Engineer: The target is shikimate kinase from Planctomycetia.

Target sequence: MTRATLGSVPRLVLMGLRCAGKSTVARLLAERTGLGWEDLDDRTAQLMGVPSAGEGIVRQGLAAFRDAESRSLRQALEGPGGAAIVALGGGTPTAPGAAGLLRSARAAQGPGRAVVVYLHAPAWVLAARMRAGGAAGRPALLNDPGRSAADEVSQLYEQRDGLYRELADAVVEVGDAQQGRILSAVTAAWGIG

Starting binder: MEQEEIKIEDVPEEEMAAIRARAEDFAGFPLKIFKMKDPDGEKFIVYSFRDEDGREFLILKDI

Modelled complex:
């Protein structure tokens, strides 16, 4: 039984595209609540035996990364010792079986229950954050030569936004909203305030 | 976290139209508008559209 599932606090799962601020929100909420948190990309990297998620993709390929990501998500949601607050990778819900795991966690009663929050920003906001260096050094995820990293974000948004809205208990617009307001809104959606 | 509810009729029509455009597919669902405080005690407005399954779309706006 994890701290997050002791009957009074469901697990918080944060999803969203790269540069949406998932890890920052998770860390700050963990600091405010005293609960544990994890970035799922770190767990995936550990499972793959690589220093980072980006290196996992470069060294072992996207398909292998997604397979490891599915296992990491299952561990985080269903295994012993999962954190109360989990920040997903930008593409985690697209990994094999991941959407099913998220739906099951949302539907669960009692200790296994999770609240899934989609930190949403418009594609142009995410692209602007990428140009400001938010994703510098990360490998391309789409096999589309001639496309910039910012254009890739727009294509990924088009491919993923509908799914992420479907999987979420709450969608929180993070665009130009101040960080403290995002924290309060996520806390309210989580139901612990 | 205290919430001070705002009536829909008290929101300017132009602002309401902009909010519904941002909500996209959620704009047709029941709307609740309320003030919340951030961690520094500063108030802001939340527009919450909620579907039949309890899913929410939250838009945050400065006062």
């Amino acid at each position: 039984m994890t701290r997050a599932t002791l009957g009074s606090v469901p697990r918080l799962v944060l999803m969203g595209l790269r540069c949406a601020g998932k890890s920052t929100v998770a860390r700050l909420l963990a600091e405010r609540t005293g609960l544990g948190w994890e970035d799922l990309d770190d767990r995936t990297a550990q499972l793959m035996g690589v220093p980072s998620a980006g290196e996992g993709i470069v060294r072992q390929g996207l398909a292998a990364f997604r397979d490891a990501e599915s296992r990491s998500l299952r561990q985080a949601l269903e295994g012993p010792g999962g954190a109360a607050i989990v920040a997903l990778g930008g593409g985690t819900p697209t990994a094999p079986g991941a959407a099913g795991l998220l739906r099951s966690a949302r539907a669960a009663q009692g200790p296994g229950r999770a609240v899934v929050v989609y930190l949403h920003a418009p594609a142009w906001v995410l692209a602007a954050r990428m140009r400001a260096g938010g994703a510098a050094g990360r490998p391309a995820l789409l096999n589309d030569p001639g496309r910039s990293a910012a254009d890739e974000v727009s294509q990924l948004y088009e491919q993923r936004d509908g799914l992420y809205r479907e999987l979420a208990d709450a969608v929180v617009e993070v665009g130009d909203a101040q960080q403290g307001r995002i924290l309060s809104a996520v806390t309210a959606a989580w139901g612990i305030g | 976290m205290e919430q001070e509810e705002i009536k829909i009729e008290d929101v300017p029509e132009e602002e309401m139209a902009a909010i519904r455009a941002r909500a996209e597919d959620f704009a047709g669902f029941p709307l609740k508008i309320f003030k919340m405080k951030d961690p520094d005690g500063e108030k802001f407005i939340v527009y919450s559209f909620r579907d039949e399954d309890g899913r929410e779309f939250l838009i945050l706006k400065d006062i």

Analyst: The structures and outcomes here are computed by a model, so they are plausible but unmeasured.

Engineer: I only have budget for variants that improve binding. Does aspartate in place of the binder's Phe44, with glutamate in place of Phe57, qualify? Phe44 rests on target Arg181 and Ser184, and Phe57 on target Val171 and Glu173.

Analyst: It doesn't; predicted binding drops sharply, leaving no reliable pose. Trading two contacting rings for acids probably costs nonpolar packing.

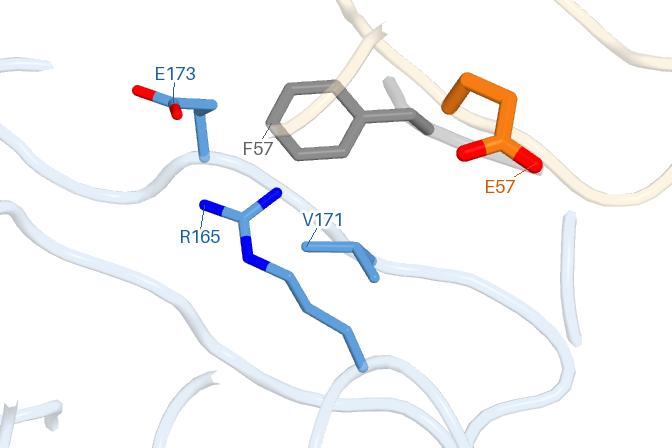
Glutamate in place of Phe57, overlaid on the baseline pose near Val171 and Glu173, with the old side chain gray, the new orange and target residues blue. In every panel, a dashed line is a polar contact in that particular model; the text goes by what most predictions agree on, which may be fewer bonds.

Engineer: Comment on histidine in place of Pro39, with asparagine in place of Ile59. Pro39, in a loop, touches target Arg32 and Gly180; Ile59 grazes target Glu173.

Analyst: The pair strongly disfavours predicted binding, and the model cannot place the binder confidently. The loop may need proline's rigidity, or the strand may need isoleucine.

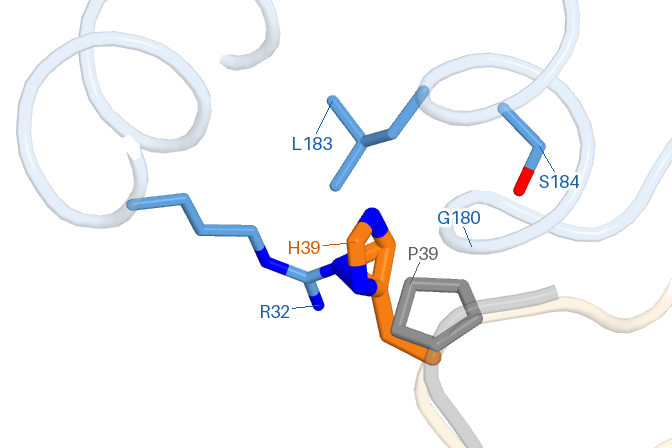
Histidine in place of Pro39, near target Arg32 and Gly180.

Engineer: With threonine in place of Glu56 and methionine in place of Leu58, would the binder lose grip? Their backbones hydrogen-bond to the target strand around Val171, and they touch target Ala170 and Val172, respectively.

Analyst: No, its predicted grip tightens, making this the baseline. The backbone bonds persist, both side-chain contacts go, and Met58 reaches target Ala189. That reach may help, as may threonine's preference for strands.

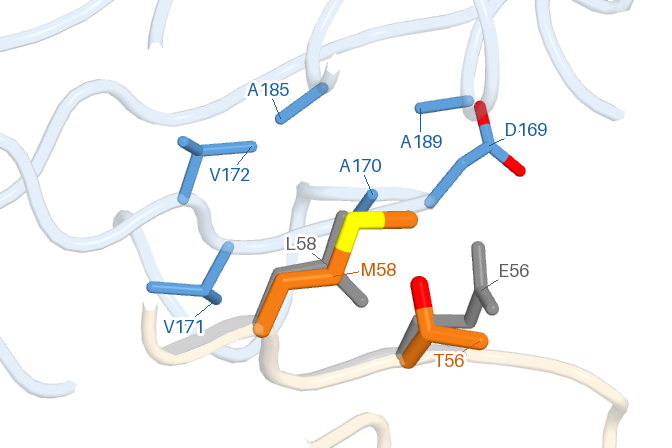
Threonine in place of Glu56 and methionine in place of Leu58, near target Val171, Val172 and Ala189.

Engineer: Does arginine in place of Ser48, a strand residue with no lasting target contact, weaken the interaction?

Analyst: No, the modelled interaction tightens, and Arg48 joins the baseline. The contacts don't explain it: Arg48 makes no stable one, and Met58 loses target Ala189.

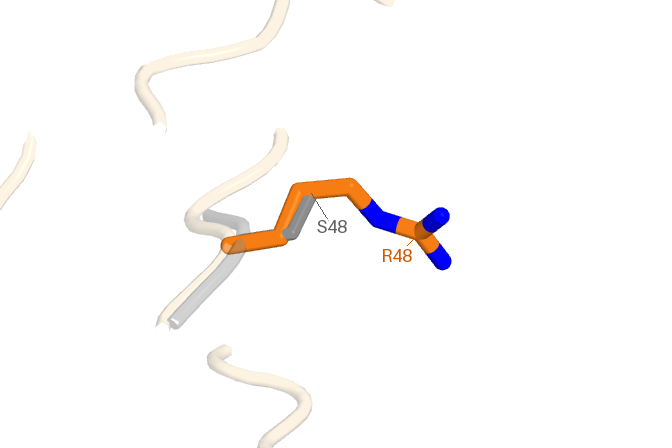
Arginine in place of Ser48, with no target residue close enough to show.

Engineer: Is binding worse or better with glutamine in place of Phe44, the ring against target Arg181 and Ser184?

Analyst: Much worse in the prediction, with no dependable pose. This lone change suggests that the target helix needs a broad nonpolar surface here.

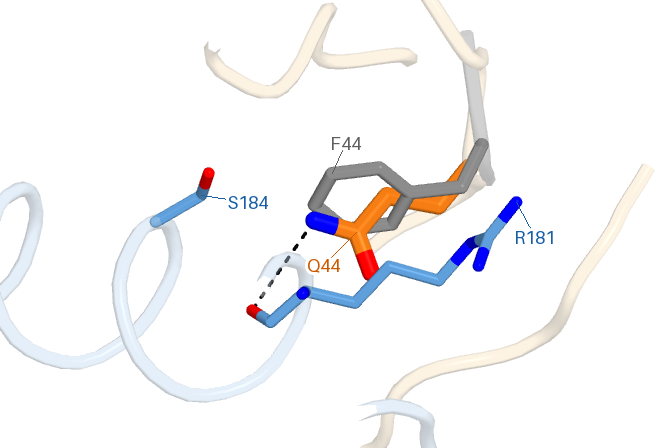
Glutamine in place of Phe44, near target Arg181 and Ser184.

Engineer: Does leucine in place of Arg22, with phenylalanine in place of Leu60, earn my budget? Arg22 brushes target Glu173; Leu60 nestles among target Ala177, Arg181, Ile182 and Ala185.

Analyst: It doesn't; predicted binding falls steeply and the pose becomes uncertain. The ring may crowd Leu60's niche, though losing Arg22's charge could also matter.

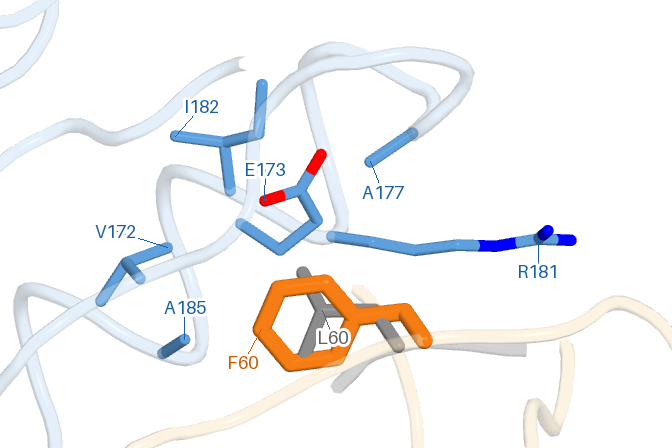
Phenylalanine in place of Leu60, near target Ala177, Arg181, Ile182 and Ala185.

Engineer: Comment on proline in place of Phe26, with threonine in place of Arg55. Phe26 skims target Arg165; Arg55 hydrogen-bonds to target Glu166's backbone, near the like-charged target Arg106.

Analyst: They heavily disfavour modelled binding. Pro26 has no lasting contact, Thr55 bonds to target Ala168's backbone instead, and Thr56 and Met58 gain packing. The contacts hardly explain the loss; proline may distort its loop.

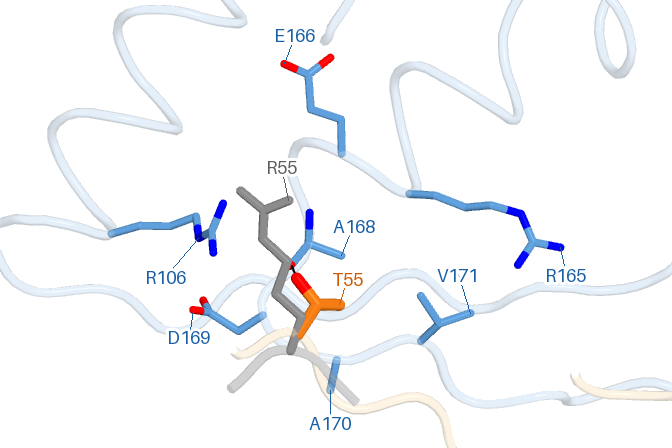
Threonine in place of Arg55, near target Arg106, Glu166 and Ala168.

Engineer: Would leucine in place of Asp38, with aspartate in place of Glu42, loosen the grip? Asp38 touches target Gly180 and forms a salt bridge with target Arg181, which Glu42 only grazes.

Analyst: Yes, the predicted grip loosens greatly. Asp42 takes over the bridge, but Leu38 keeps only Gly180. The binder's Met36 and Lys37 lose target Ser184, and Pro39 loses Gly180, suggesting that Asp38 helps seat this stretch.

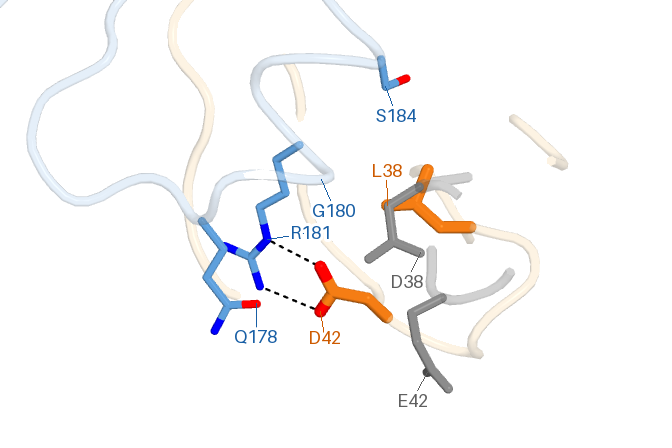
Leucine in place of Asp38 and aspartate in place of Glu42, near target Gly180 and Arg181.

Engineer: Does leucine in place of Glu15, with lysine in place of Met58, weaken the interaction? Glu15 has no regular contact; Met58's backbone pairs with target Val171 and Glu173.

Analyst: Yes, severely in the model, which finds no convincing pose. Lysine plausibly puts a charge against a nonpolar patch, though Leu15 may contribute.

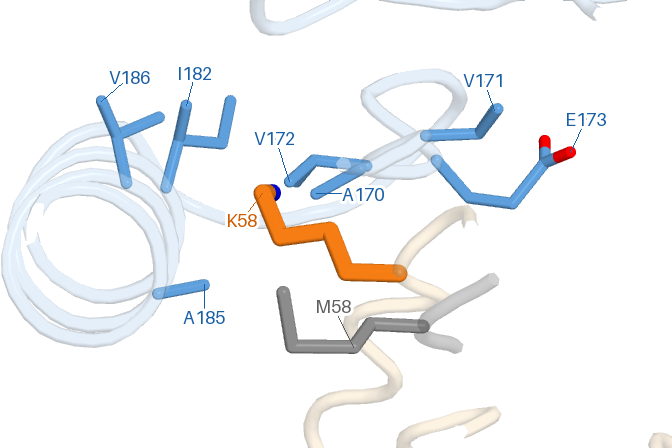
Lysine in place of Met58, overlaid on the baseline pose near target Val172 and Ala185.

Engineer: Is binding worse or better with histidine in place of Asp38 and aspartate in place of Phe44? Both original residues contact target Arg181.

Analyst: Far worse, the model predicts, and no pose is trustworthy. Removing both the salt bridge and the ring probably leaves the target helix poorly held.

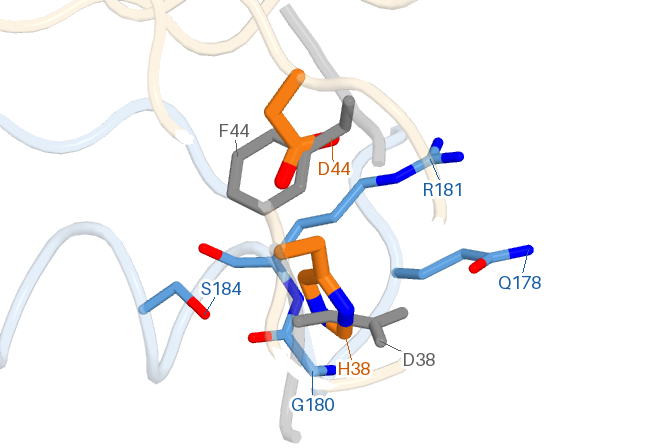
Histidine in place of Asp38 and aspartate in place of Phe44, near target Arg181 and Ser184.

Engineer: Does tyrosine in place of Phe57, which lies on target Val171 and Glu173, qualify for my budget?

Analyst: It doesn't; predicted binding is about flat, so Phe57 stays. Tyrosine keeps the packing and hydrogen-bonds to Glu173, while Met58 regains target Ala189. The new bond may merely replace one with water.

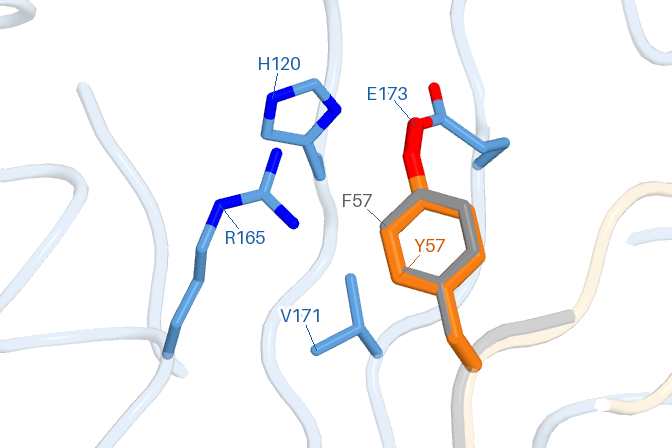
Tyrosine in place of Phe57, near target Val171 and Glu173.

Engineer: Comment on methionine in place of Phe44, with arginine in place of Leu60. Both original side chains lean on the target helix around Arg181.

Analyst: They strongly disfavour predicted binding, with no settled pose. Arginine likely suits neither the nonpolar niche nor its positive neighbour, and methionine lacks the flat ring.

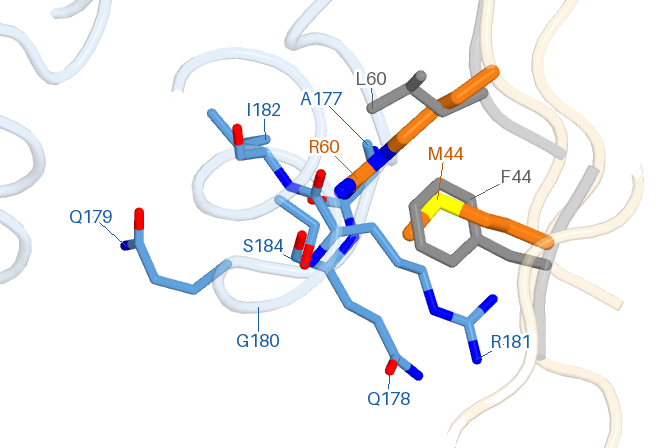
Methionine in place of Phe44 and arginine in place of Leu60, overlaid on the baseline pose near target Arg181 and Ile182.

Engineer: Would leucine in place of Phe57, with tryptophan in place of Met58, cost grip? Both positions meet target Val171 and Glu173, the first by packing and the second through backbone bonds.

Analyst: No, the predicted grip tightens, and both changes enter the baseline. Those contacts survive, and Trp58 spreads over target Val172, Ala185, Ala188 and Ala189. Small alanines probably leave room for its large ring, though Leu57 may share the credit.

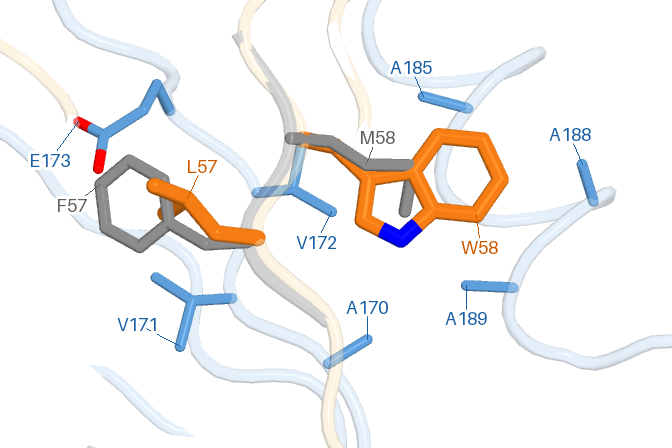
Leucine in place of Phe57 and tryptophan in place of Met58, near target Val172, Ala185, Ala188 and Ala189.

Engineer: Does glutamate in place of Arg22, with aspartate in place of Glu42, weaken the interaction? Arg22 now forms a salt bridge with target Asp176; Glu42 brushes target Arg181.

Analyst: Yes, the modelled interaction weakens. Glu22 sits near the like-charged target Glu173, Asp42 makes no lasting contact, and the binder's Glu24 loses its bridge to target Arg165. Reversing a charge beside an acidic patch is the likely cause.

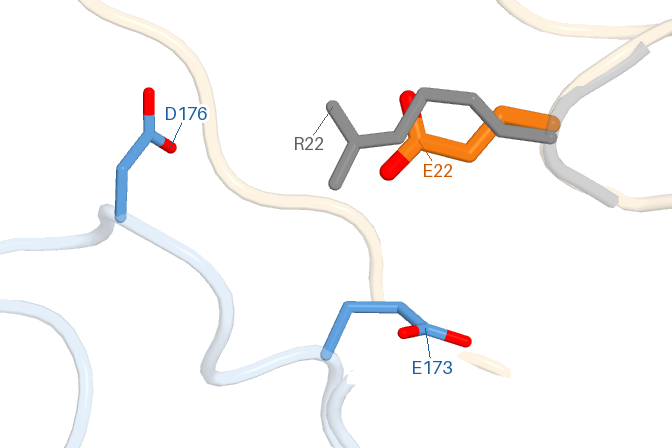
Glutamate in place of Arg22, near target Glu173 and Asp176.

Engineer: Is binding worse or better with glycine in place of Ala27 and aspartate in place of Glu42? Ala27 has no persistent contact, and Glu42 just reaches target Arg181.

Analyst: Predicted binding is much worse, with no reliable pose. Such sparse contacts don't explain that; glycine may make its loop too flexible.

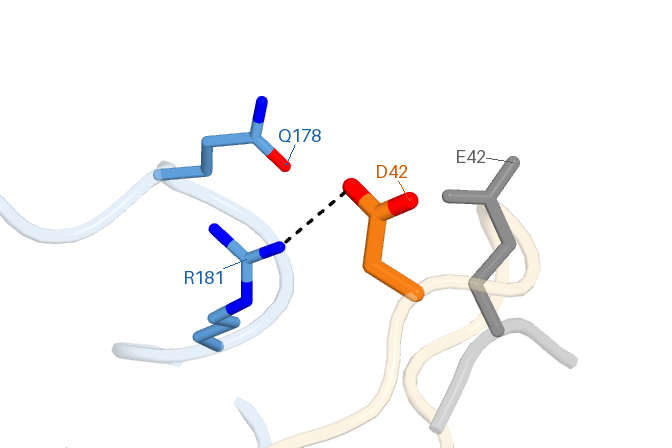
Aspartate in place of Glu42, near target Gln178 and Arg181.

Engineer: Does serine in place of Asp38, with alanine in place of Ile63, merit my budget? Asp38 meets target Gly180 and Arg181; Ile63 has no stable contact.

Analyst: It doesn't; predicted binding drops a long way. Ser38 retains only Gly180, and Ala63 stays clear of the target. Losing the salt bridge probably matters, although Asp38 never changes alone.

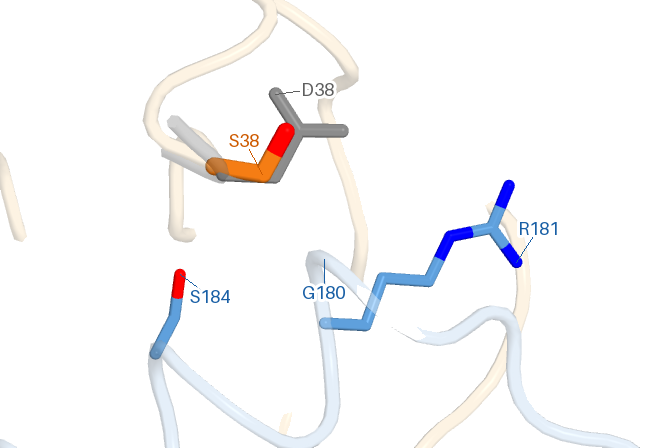
Serine in place of Asp38, near target Gly180 and Arg181.

Engineer: Comment on glutamate in place of Thr56, with leucine in place of Trp58. Both positions pair with the target strand, and Trp58 covers target Val172, Ala185, Ala188 and Ala189.

Analyst: They disfavour predicted binding. Glu56 and Arg48 pick up target Ala170 and Ala188, respectively, but Leu58 covers only Val172 and Ala185. The binder's Arg22 and Glu24 lose their bridges, and Leu60 loses target Ala177. Thinner coverage of the alanines may be responsible.

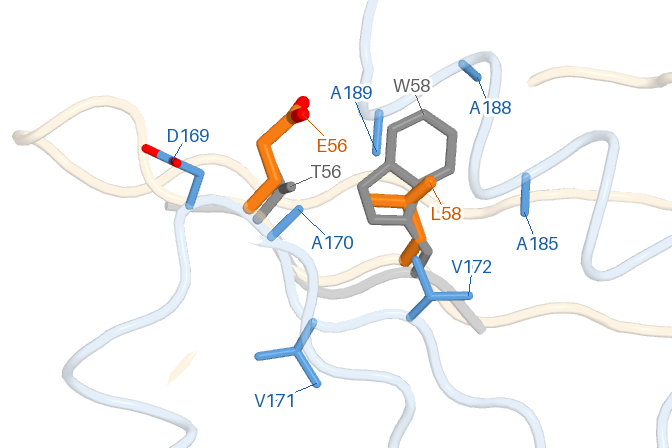
Glutamate in place of Thr56 and leucine in place of Trp58, near target Ala170, Val172 and Ala185.

Engineer: Which design comes out best overall?

Analyst: The baseline carrying Arg48, Thr56, Leu57 and Trp58, which has a confidently modelled interface and far better predicted binding than the start.

Final binder: MEQEEIKIEDVPEEEMAAIRARAEDFAGFPLKIFKMKDPDGEKFIVYRFRDEDGRTLWILKDI

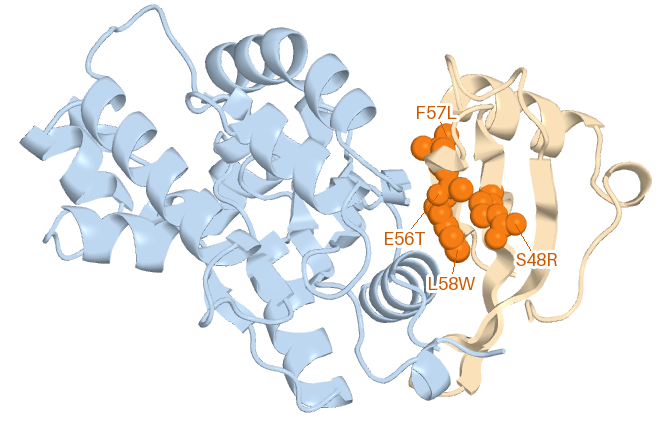
The final complex, with the target pale blue, the binder pale orange and changed side chains as orange spheres.

Engineer: What does this target want from a binder?

Analyst: The predictions favour pairing binder positions 56 and 58 with the backbone of target Asp169, Val171 and Glu173, with nonpolar side chains against the adjoining helix: Phe44 on Arg181 and Ser184, Leu60 beside Ile182, and a large ring at 58 over the alanines. Position 57 appears to accept leucine or an aromatic ring.

Around that core, they favour binder Asp38 and Asp62 facing target Arg181, binder Arg22 facing target Asp176, and binder Glu24 facing target Arg165. Arg48 helps for unclear reasons.

They argue against replacing Phe44, adding charge at 57, 58 or 60, enlarging Leu60, and disturbing Asp38, Pro39 or the loop at 26 and 27. Of these warnings, only the one about Phe44 rests on an isolated change.